# Side-chain replacements in a nanobody against the eIF3 subunit M PCI domain

The target is the PCI domain of eukaryotic translation initiation factor 3 subunit M from *Dictyostelium discoideum*.

Target sequence: QRMLSHQFLVKYLQTFTKEDSQEAQEDAVRVCIESISLQELYQSDYLLDLPAVQYLEGSTVSANSLTYELMKIFATEQLDSFLQFQQKNPNFLSTIGLSNDDCLQKIRLLSLATLTSEQSKVPYSLISKMLQIDENEVEMWVINAMEGDLLDAKLDQLNRIVNVNSSTQ

Starting nanobody, numbered sequentially along the chain: EVQLVESGGGLVQPGGSLRLSCTASGMTSNILLMGWYRQAPGNQRELAATIVGGNSIVYADSVKGRFTISRDKNTVYLQMNSLKPEDTAVYYCHLLSTKFRRGKAFYWGQGTQVTVSS

The two are predicted to dock like this:
């Protein structure tokens, strides 16, 4: 239901040109926030091609330009970029109705997917450092990623290595 | 385009030392992690050592205490001491950028051969 609504909003925004994008600012902000809050939505780079969304980058309303920057982090970047954004803008997430914990969970899962791409064996200790979590939490994060179809892997608990078959980027 | 240039491999007797270096050029974003993987004949590529975020270091158990990784800006070094025949492998420099667009996040060097043999 929510994913279908999101897809219709994207189609609606596709009808806008650069010249009339100002009229769609509220909907462009909403689609960006949705792309972050929908936990099962991992690939959101299609938003970068929408003129109404691109318009937010140059907006004189700082909330709009920050929403764009945050969406771009989730579409194209990793945990470290999100943490830097939070350091610069410590209260911004709450102003747009996003949970810090939910966002942190999502960007960690996205970062795990990136880390496991193009690698067949990934040590727990590397995952721990990349996701900035305790090593004893690594198995939970890998299992969560597999349940969300981000990662197809097997856990080697004896050697503390994740054996990766495939990873979604 | 990002390019990784490796040096320092070679043939060494057991117990010897080698120092590998790798320099990244063409970076348009910051380096999230940079380090070394190795691949012995017939095996999959495995982590040897890497630096995450500038000062968090990960070593494979098989090299702890013998290898030391360090980084200066876009150059990473691997000091390999007390080398064993089991360390024989092609050593690949790799990095992950902090930022990418539709494309590769990981970059790999061509590899440098390390052979430990009497």
């Amino acid at each position: 239901q929510r994913m279908l609504s999101h897809q219709f909003l994207v189609k609606y925004l596709q009808t806008f040109t650069k010249e009339d994008s100002q009229e769609a600012q509220e909907d462009a902000v909403r689609v960006c926030i949705e792309s972050i809050s929908l936990q099962e939505l991992y690939q959101s780079d299609y938003l970068l091609d929408l003129p109404a969304v691109q318009y937010l980058e140059g907006s004189t309303v700082s909330a709009n330009s920050l929403t764009y920057e945050l969406m771009k982090i989730f579409a194209t970047e990793q945990l470290d970029s999100f943490l830097q954004f939070q350091q610069k803008n410590p209260n911004f997430l709450s102003t747009i109705g996003l949970s810090n914990d939910d966002c942190l969970q999502k960007i960690r899962l996205l970062s795990l997917a990136t880390l496991t791409s193009e690698q067949s064996k990934v040590p727990y200790s590397l995952i721990s450092k990349m996701l900035q979590i305790d090593e004893n939490e690594v198995e939970m994060w890998v299992i969560n990623a597999m349940e969300g179809d981000l990662l197809d892997a097997k856990l080697d608990q004896l050697n503390r290595i994740v054996n990766v078959n495939s990873s979604t980027q | 385009e990002v390019q990784l240039v490796e040096s320092g491999g070679g043939l060494v007797q057991p117990g010897g030392s080698l120092r590998l270096s790798c320099t990244a050029s063409g970076m348009t974003s910051n380096i999230l992690l940079m380090g070394w993987y190795r691949q012995a004949p017939g095996n999959q590529r495995e982590l040897a050592a890497t630096i995450v975020g500038g000062n968090s270091i990960v070593y494979a158990d098989s090299v702890k205490g013998r290898f030391t990784i360090s980084r200066d800006k876009n150059t990473v070094y691997l000091q390999m001491n007390s080398l064993k025949p089991e360390d024989t492998a092609v050593y690949y420099c790799h990095l992950l950028s902090t930022k990418f667009r539709r494309g590769k996040a990981f970059y790999w060097g061509q590899g440098t051969q390390v052979t430990v043999s009497s």

All structures and binding outcomes described here are computed, and none has been measured.

## L32A, L33F and R102S

Combining L32A and L33F in CDR1 with R102S in CDR3 is predicted to impair binding relative to the starting design, which remains the parent. Alanine gives up most of the packing of L32 against target Q78 and M130, and serine loses the salt bridges from R102 to target D45 and D49. These losses may outweigh the new packing of F33 against target L115 and M130, although the individual effects cannot be separated.

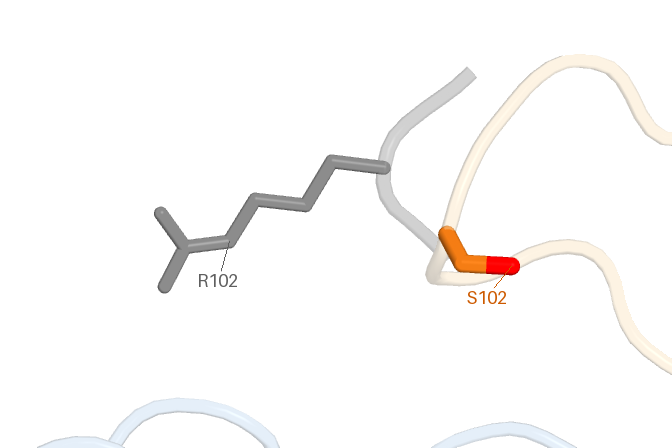
R102S, with the old binder overlaid on the new pose, the old side chain gray and the new one orange; target residues, blue in other close-ups, are too distant to appear. Here and below, any dashes link polar atoms that lie close in one sampled model; the text goes by what most predictions agree on, which may be fewer bonds.

## L33V

On its own, L33V in CDR1 is predicted to impair binding. Leucine lightly contacts target L115 and L126, whereas valine only grazes target M130. The shorter, β-branched side chain may fit this hydrophobic surface less well, but such marginal contacts explain little.

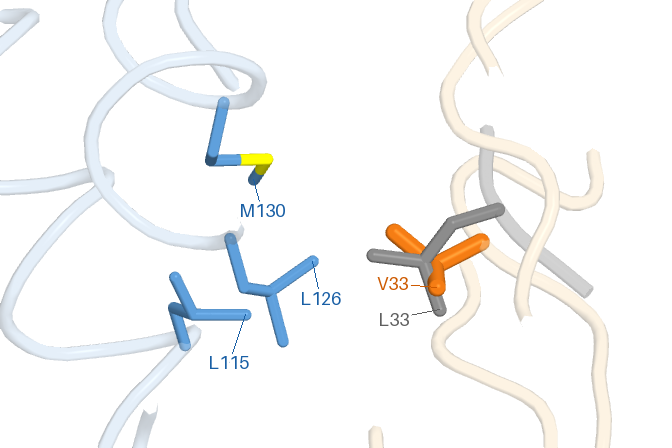
L33V beside target L115, L126 and M130.

## I57R, G103P and F106T

A variant carrying I57R in CDR2 with G103P and F106T in CDR3 is predicted to impair binding severely, and it cannot be placed reliably on the target. Of the three original residues, only F106 makes substantial contact, against target L115 and Q119. Losing that ring is a plausible cause, as are a proline constraining the loop and a positive charge near target K129.

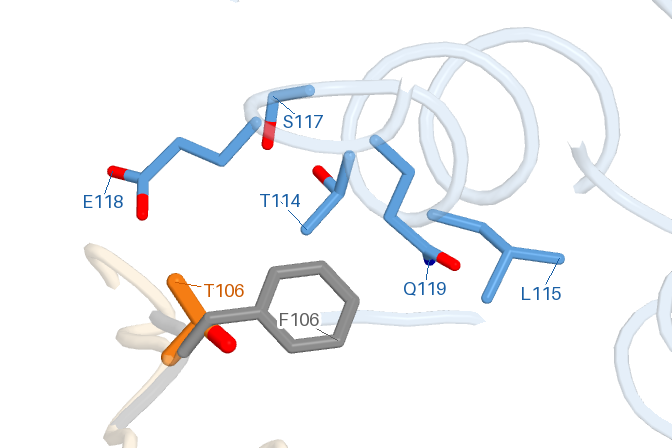
F106T overlaid on the parent's pose, with target T114, L115, S117, E118 and Q119.

## F100L

Predicted binding is essentially unchanged by F100L in CDR3, and the parent is kept. F100 lies against target Q78 and T114 and forms a main-chain hydrogen bond with target T76, while leucine merely brushes T76. The aromatic ring therefore seems dispensable despite its contacts.

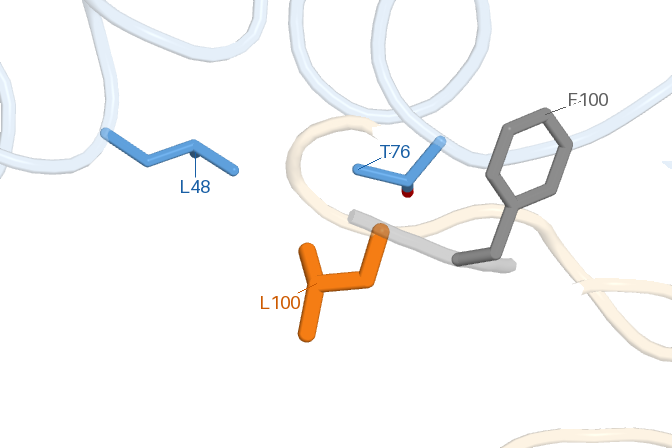
F100L near target L48 and T76, with the old binder overlaid on the new pose.

## L32V, L96F and R102K

Together, L32V in CDR1 and the CDR3 replacements L96F and R102K are predicted to impair binding greatly. In the parent, L32 meets target Q78 and M130, L96 rests on target T114, and R102 pairs with target D45 and D49. The variant yields no dependable complex. Each replacement preserves hydrophobicity or charge, which suggests that shape matters at one or more of these sites.

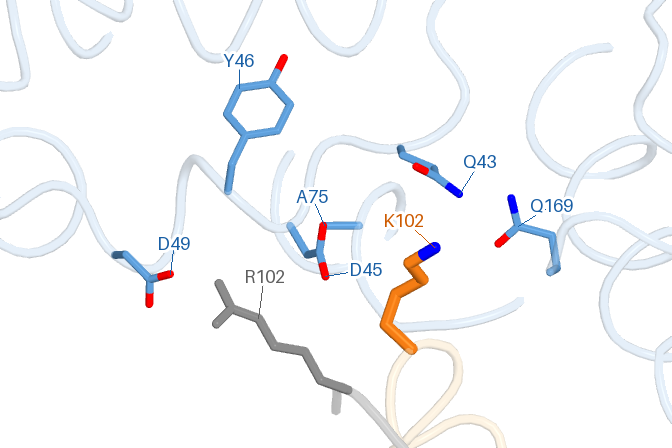
R102K with nearby target residues, including D45, Y46 and D49.

## V52Q

The single CDR2 replacement V52Q is predicted to impair binding sharply, leaving the nanobody's placement uncertain. Valine packs against target K129, whose side chain offers a long hydrocarbon stretch as well as a charge. A flexible, polar glutamine probably suits that surface poorly.

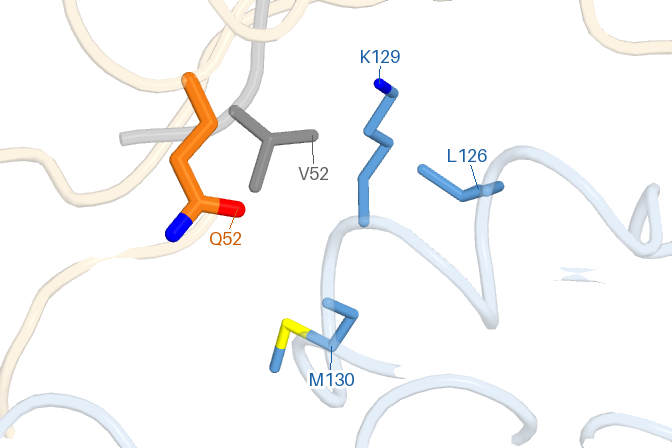
V52Q overlaid on the parent's pose, with target L126, K129 and M130.

## V52I, F100A and R101S

With V52I in CDR2 and F100A and R101S in CDR3, predicted binding stays about level, so none is adopted. Isoleucine retains the contact with target K129 and adds target L126, consistent with a preference for branched hydrophobic residues here. A100 keeps the main-chain hydrogen bond to target T76, which needs no ring. Binder position 101 has no persistent contact in either form, while framework W108 gains a hydrogen bond to target E118.

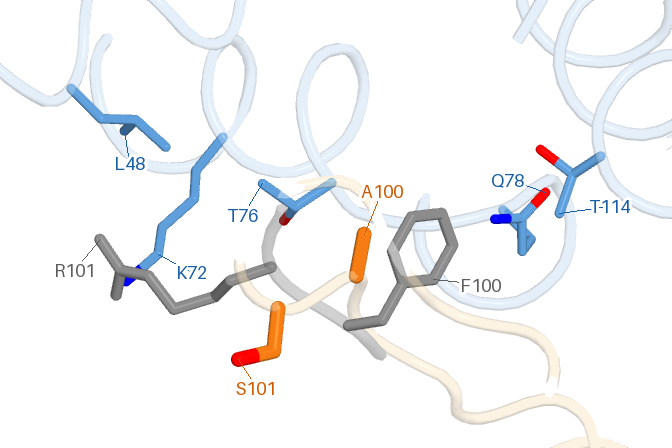
F100A and R101S with target L48, K72, T76, Q78 and T114.

## T50S

Removing a methyl group from CDR2 through T50S is predicted to impair binding. Both threonine and serine only skim target L126, so the contacts do not explain the result. The methyl group may help support neighbouring binder side chains.

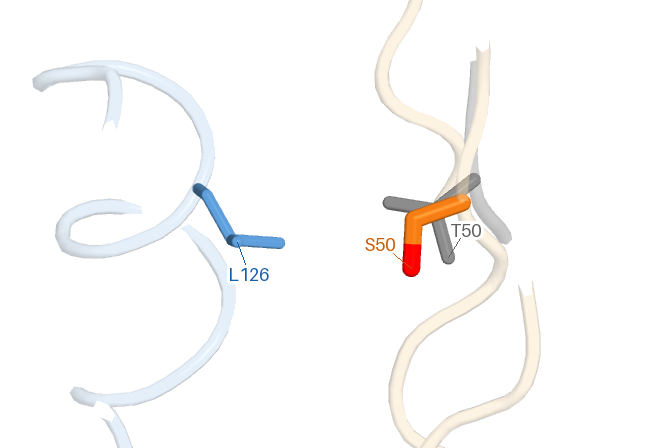
T50S next to target L126.

## V58E

V58E, also in CDR2, is predicted to impair binding strongly. Valine sits against target S125, L126 and K129, whereas the variant has no trustworthy bound arrangement. Glutamate could in principle pair with the lysine, but lost packing and the cost of burying a charge beside leucine probably dominate.

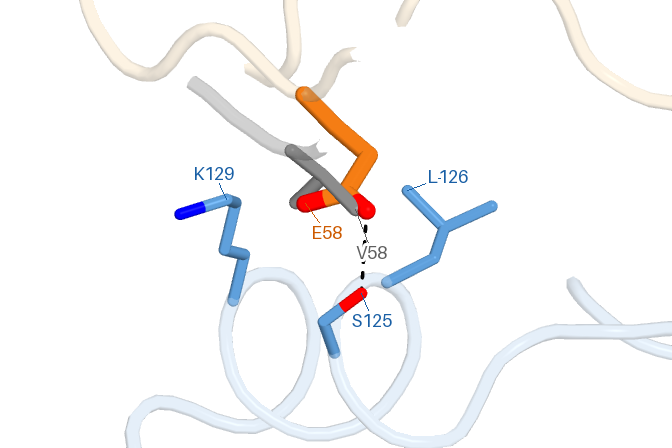
V58E with target S125, L126 and K129.

## V52D, T98I and F106R

Introducing V52D in CDR2 alongside T98I and F106R in CDR3 is predicted to impair binding severely, with no reliable complex to inspect. Charges replace both the valine against target K129 and the ring against target L115 and Q119, while the original T98 only lightly meets target E77 and Q78. The result agrees with V52Q, though it cannot be assigned to binder position 52 alone.

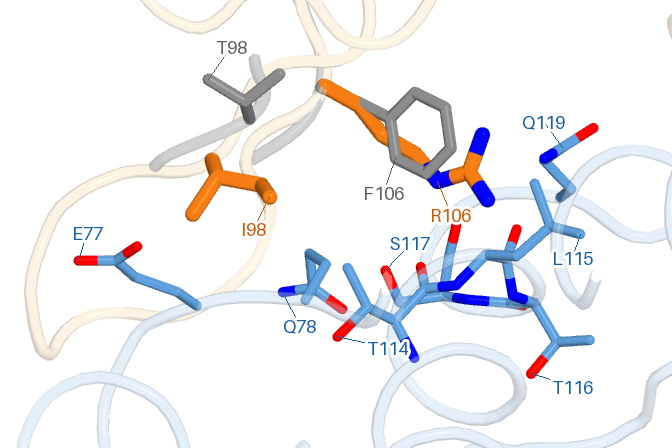
F106R and T98I overlaid on the parent's pose, with target residues including E77, Q78, L115 and Q119.

## F106H

The CDR3 replacement F106H is predicted to improve binding greatly, and this variant becomes the parent. Phenylalanine packs against target L115 and Q119. Histidine keeps the L115 contact, lies against target E118 and forms a hydrogen bond to the backbone of target T114. Binder W108 also gains a hydrogen bond to E118.

Histidine probably suits this partly polar site because it combines a flat ring with hydrogen-bonding nitrogens. The W108 bond also appears in an earlier neutral variant, so it is unlikely to be the whole explanation.

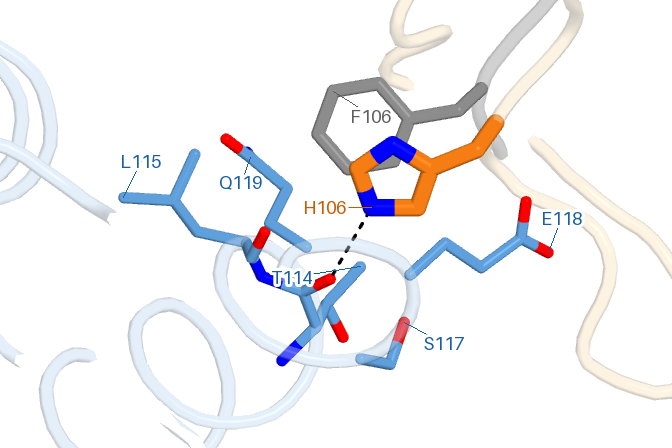
F106H among target T114, L115, S117, E118 and Q119.

## I57E, V58L and R102K

On the new parent, I57E and V58L in CDR2 plus R102K in CDR3 are predicted to impair binding drastically, and no credible placement emerges. In this parent, I57 and R102 only graze target K129 and D45, respectively, whereas V58 packs against target S125, L126 and K129. A poor fit of the larger leucine is thus plausible, although R102K occurs in an earlier strongly impaired variant too.

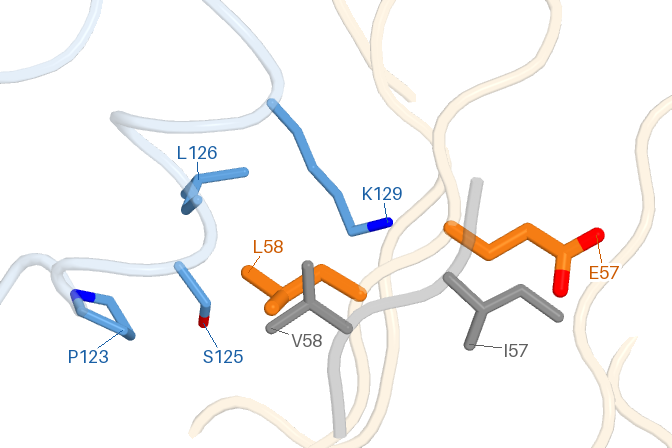
V58L and I57E with target P123, S125, L126 and K129.

## G54N, F100V and A105Q

Adding G54N in CDR2 with F100V and A105Q in CDR3 is predicted to improve binding, and all three pass into the parent. Where A105 scarcely reaches target Q78 and T114, the longer glutamine packs against T114 and hydrogen-bonds to target E77. Binder position 54 still lacks a lasting contact, and position 100 trades a faint contact with target T76 for one with D45.

Packing shifts elsewhere as well. Binder L96 moves from target M130 to L115, and binder T98 and R101 gain target Q78 and D45, while binder L32 and L33 lose target Q78 and L126, respectively. The glutamine's bond may contribute to the gain, but no variant isolates it.

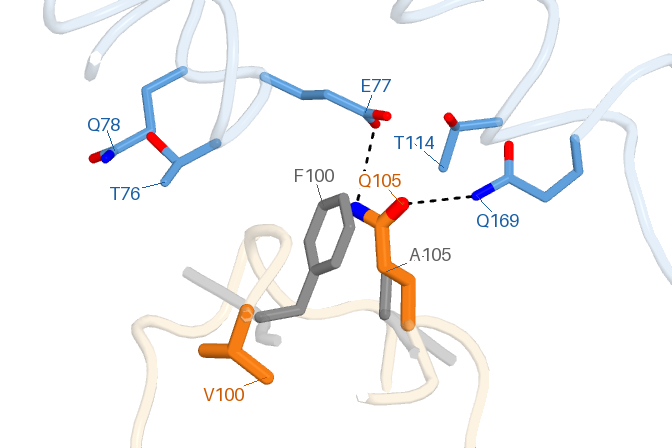
A105Q and F100V with target T76, E77, Q78, T114 and Q169.

## K104P

K104P in CDR3 is predicted neither to improve nor to impair binding appreciably, so the parent stands. Neither lysine nor proline holds a steady contact with the target, and the loop appears to tolerate both the lost charge and the stiffer backbone.

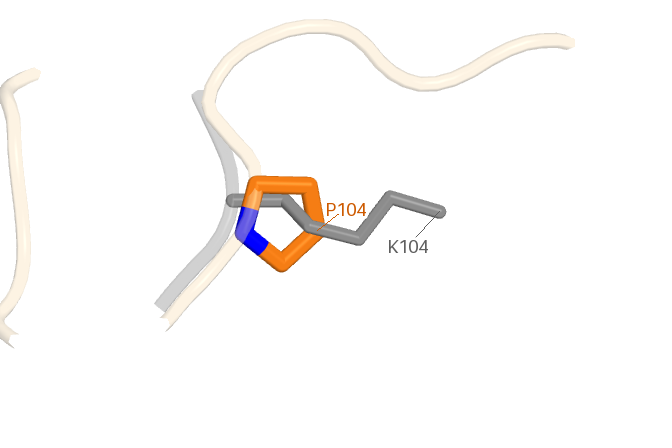
K104P, with no target residue near enough to be drawn.

## N30T, K99S and K104P

When N30T in CDR1 and K99S in CDR3 accompany K104P, the set is predicted to improve binding and is carried forward. Binder position 30 still only brushes target Q78. Serine gives up the packing of K99 against target T76 and E77 and its main-chain bond to T76, but binder T98 now bonds to that backbone, and P104 settles against target E77 and T114.

Binder L33 takes over from L32 against target M130, and framework E46 forms a salt bridge with target K121, while binder L96 and R101 lose their packing against target L115 and D45. Since K104P alone is neutral, the gain probably depends on one or both of the other replacements, perhaps through a rearranged CDR3.

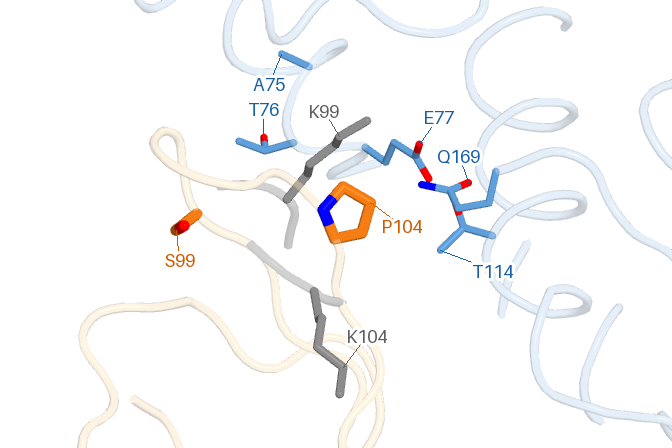
K99S and K104P near target residues including T76, E77 and T114, with the old binder overlaid on the new pose.

## L33M, V52G and V58I

L33M in CDR1, joined by V52G and V58I in CDR2, is predicted to impair binding heavily, and the parent is retained. All three replacements alter one patch, where L33 meets target M130, V52 meets target K129 and M130, and V58 meets target S125, L126 and K129. Glycine removes a packing side chain altogether and is a likely contributor, but the variant gives no reliable structure in which to check this.

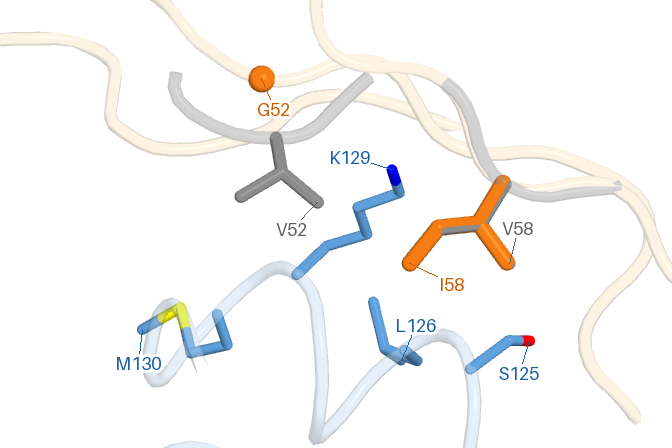
V58I and V52G overlaid on the parent's pose, with target S125, L126, K129 and M130.

## The design with N30T, G54N, K99S, F100V, K104P, A105Q and F106H

The best design carries these seven replacements, which together are predicted to improve binding greatly over the start, and its interface is modelled with confidence.

Final sequence: EVQLVESGGGLVQPGGSLRLSCTASGMTSTILLMGWYRQAPGNQRELAATIVGNNSIVYADSVKGRFTISRDKNTVYLQMNSLKPEDTAVYYCHLLSTSVRRGPQHYWGQGTQVTVSS

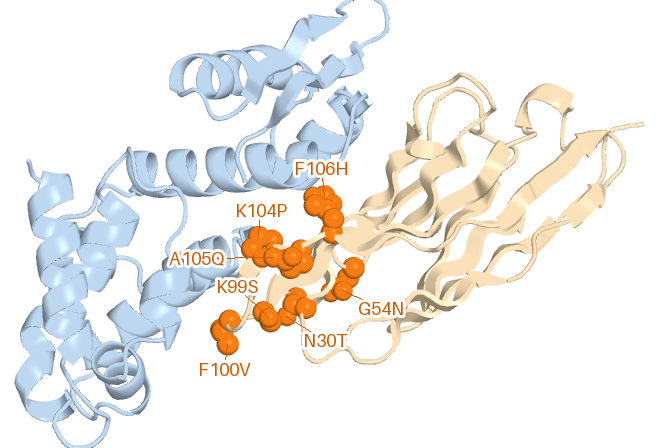
The final complex, with the target pale blue, the binder pale orange and side chains that differ from the start as orange spheres.

The predictions favor aliphatic side chains against the target helix bearing S125, L126, K129 and M130: leucine at binder position 33 and valine at 52 and 58, with threonine retained at 50. Isoleucine at 52 appears tolerated in combination. The binder's framework also takes part, though it is never varied, with Y37, E46, L47 and W108 meeting target Q119, K121, P123 and E118, respectively.

In CDR3, the clearest preference is histidine at 106, which in the final model packs against target L115 and E118 and hydrogen-bonds to target S117 and the T114 backbone. Binder L96, T98 and P104 cover target T114 and the T76–Q78 stretch, with the threonine supplying a hydrogen bond. Binder V100 rests on target K72, although this position seems permissive, and binder S99, P104 and Q105 are favored only as members of combinations.

The predictions argue against a polar residue at binder position 52, a negative charge at 58, and shorter side chains at 33 or 50. Removing the ring at 106 or replacing L32, L96 or R102 also warrants caution, though that evidence comes only from variants with several replacements.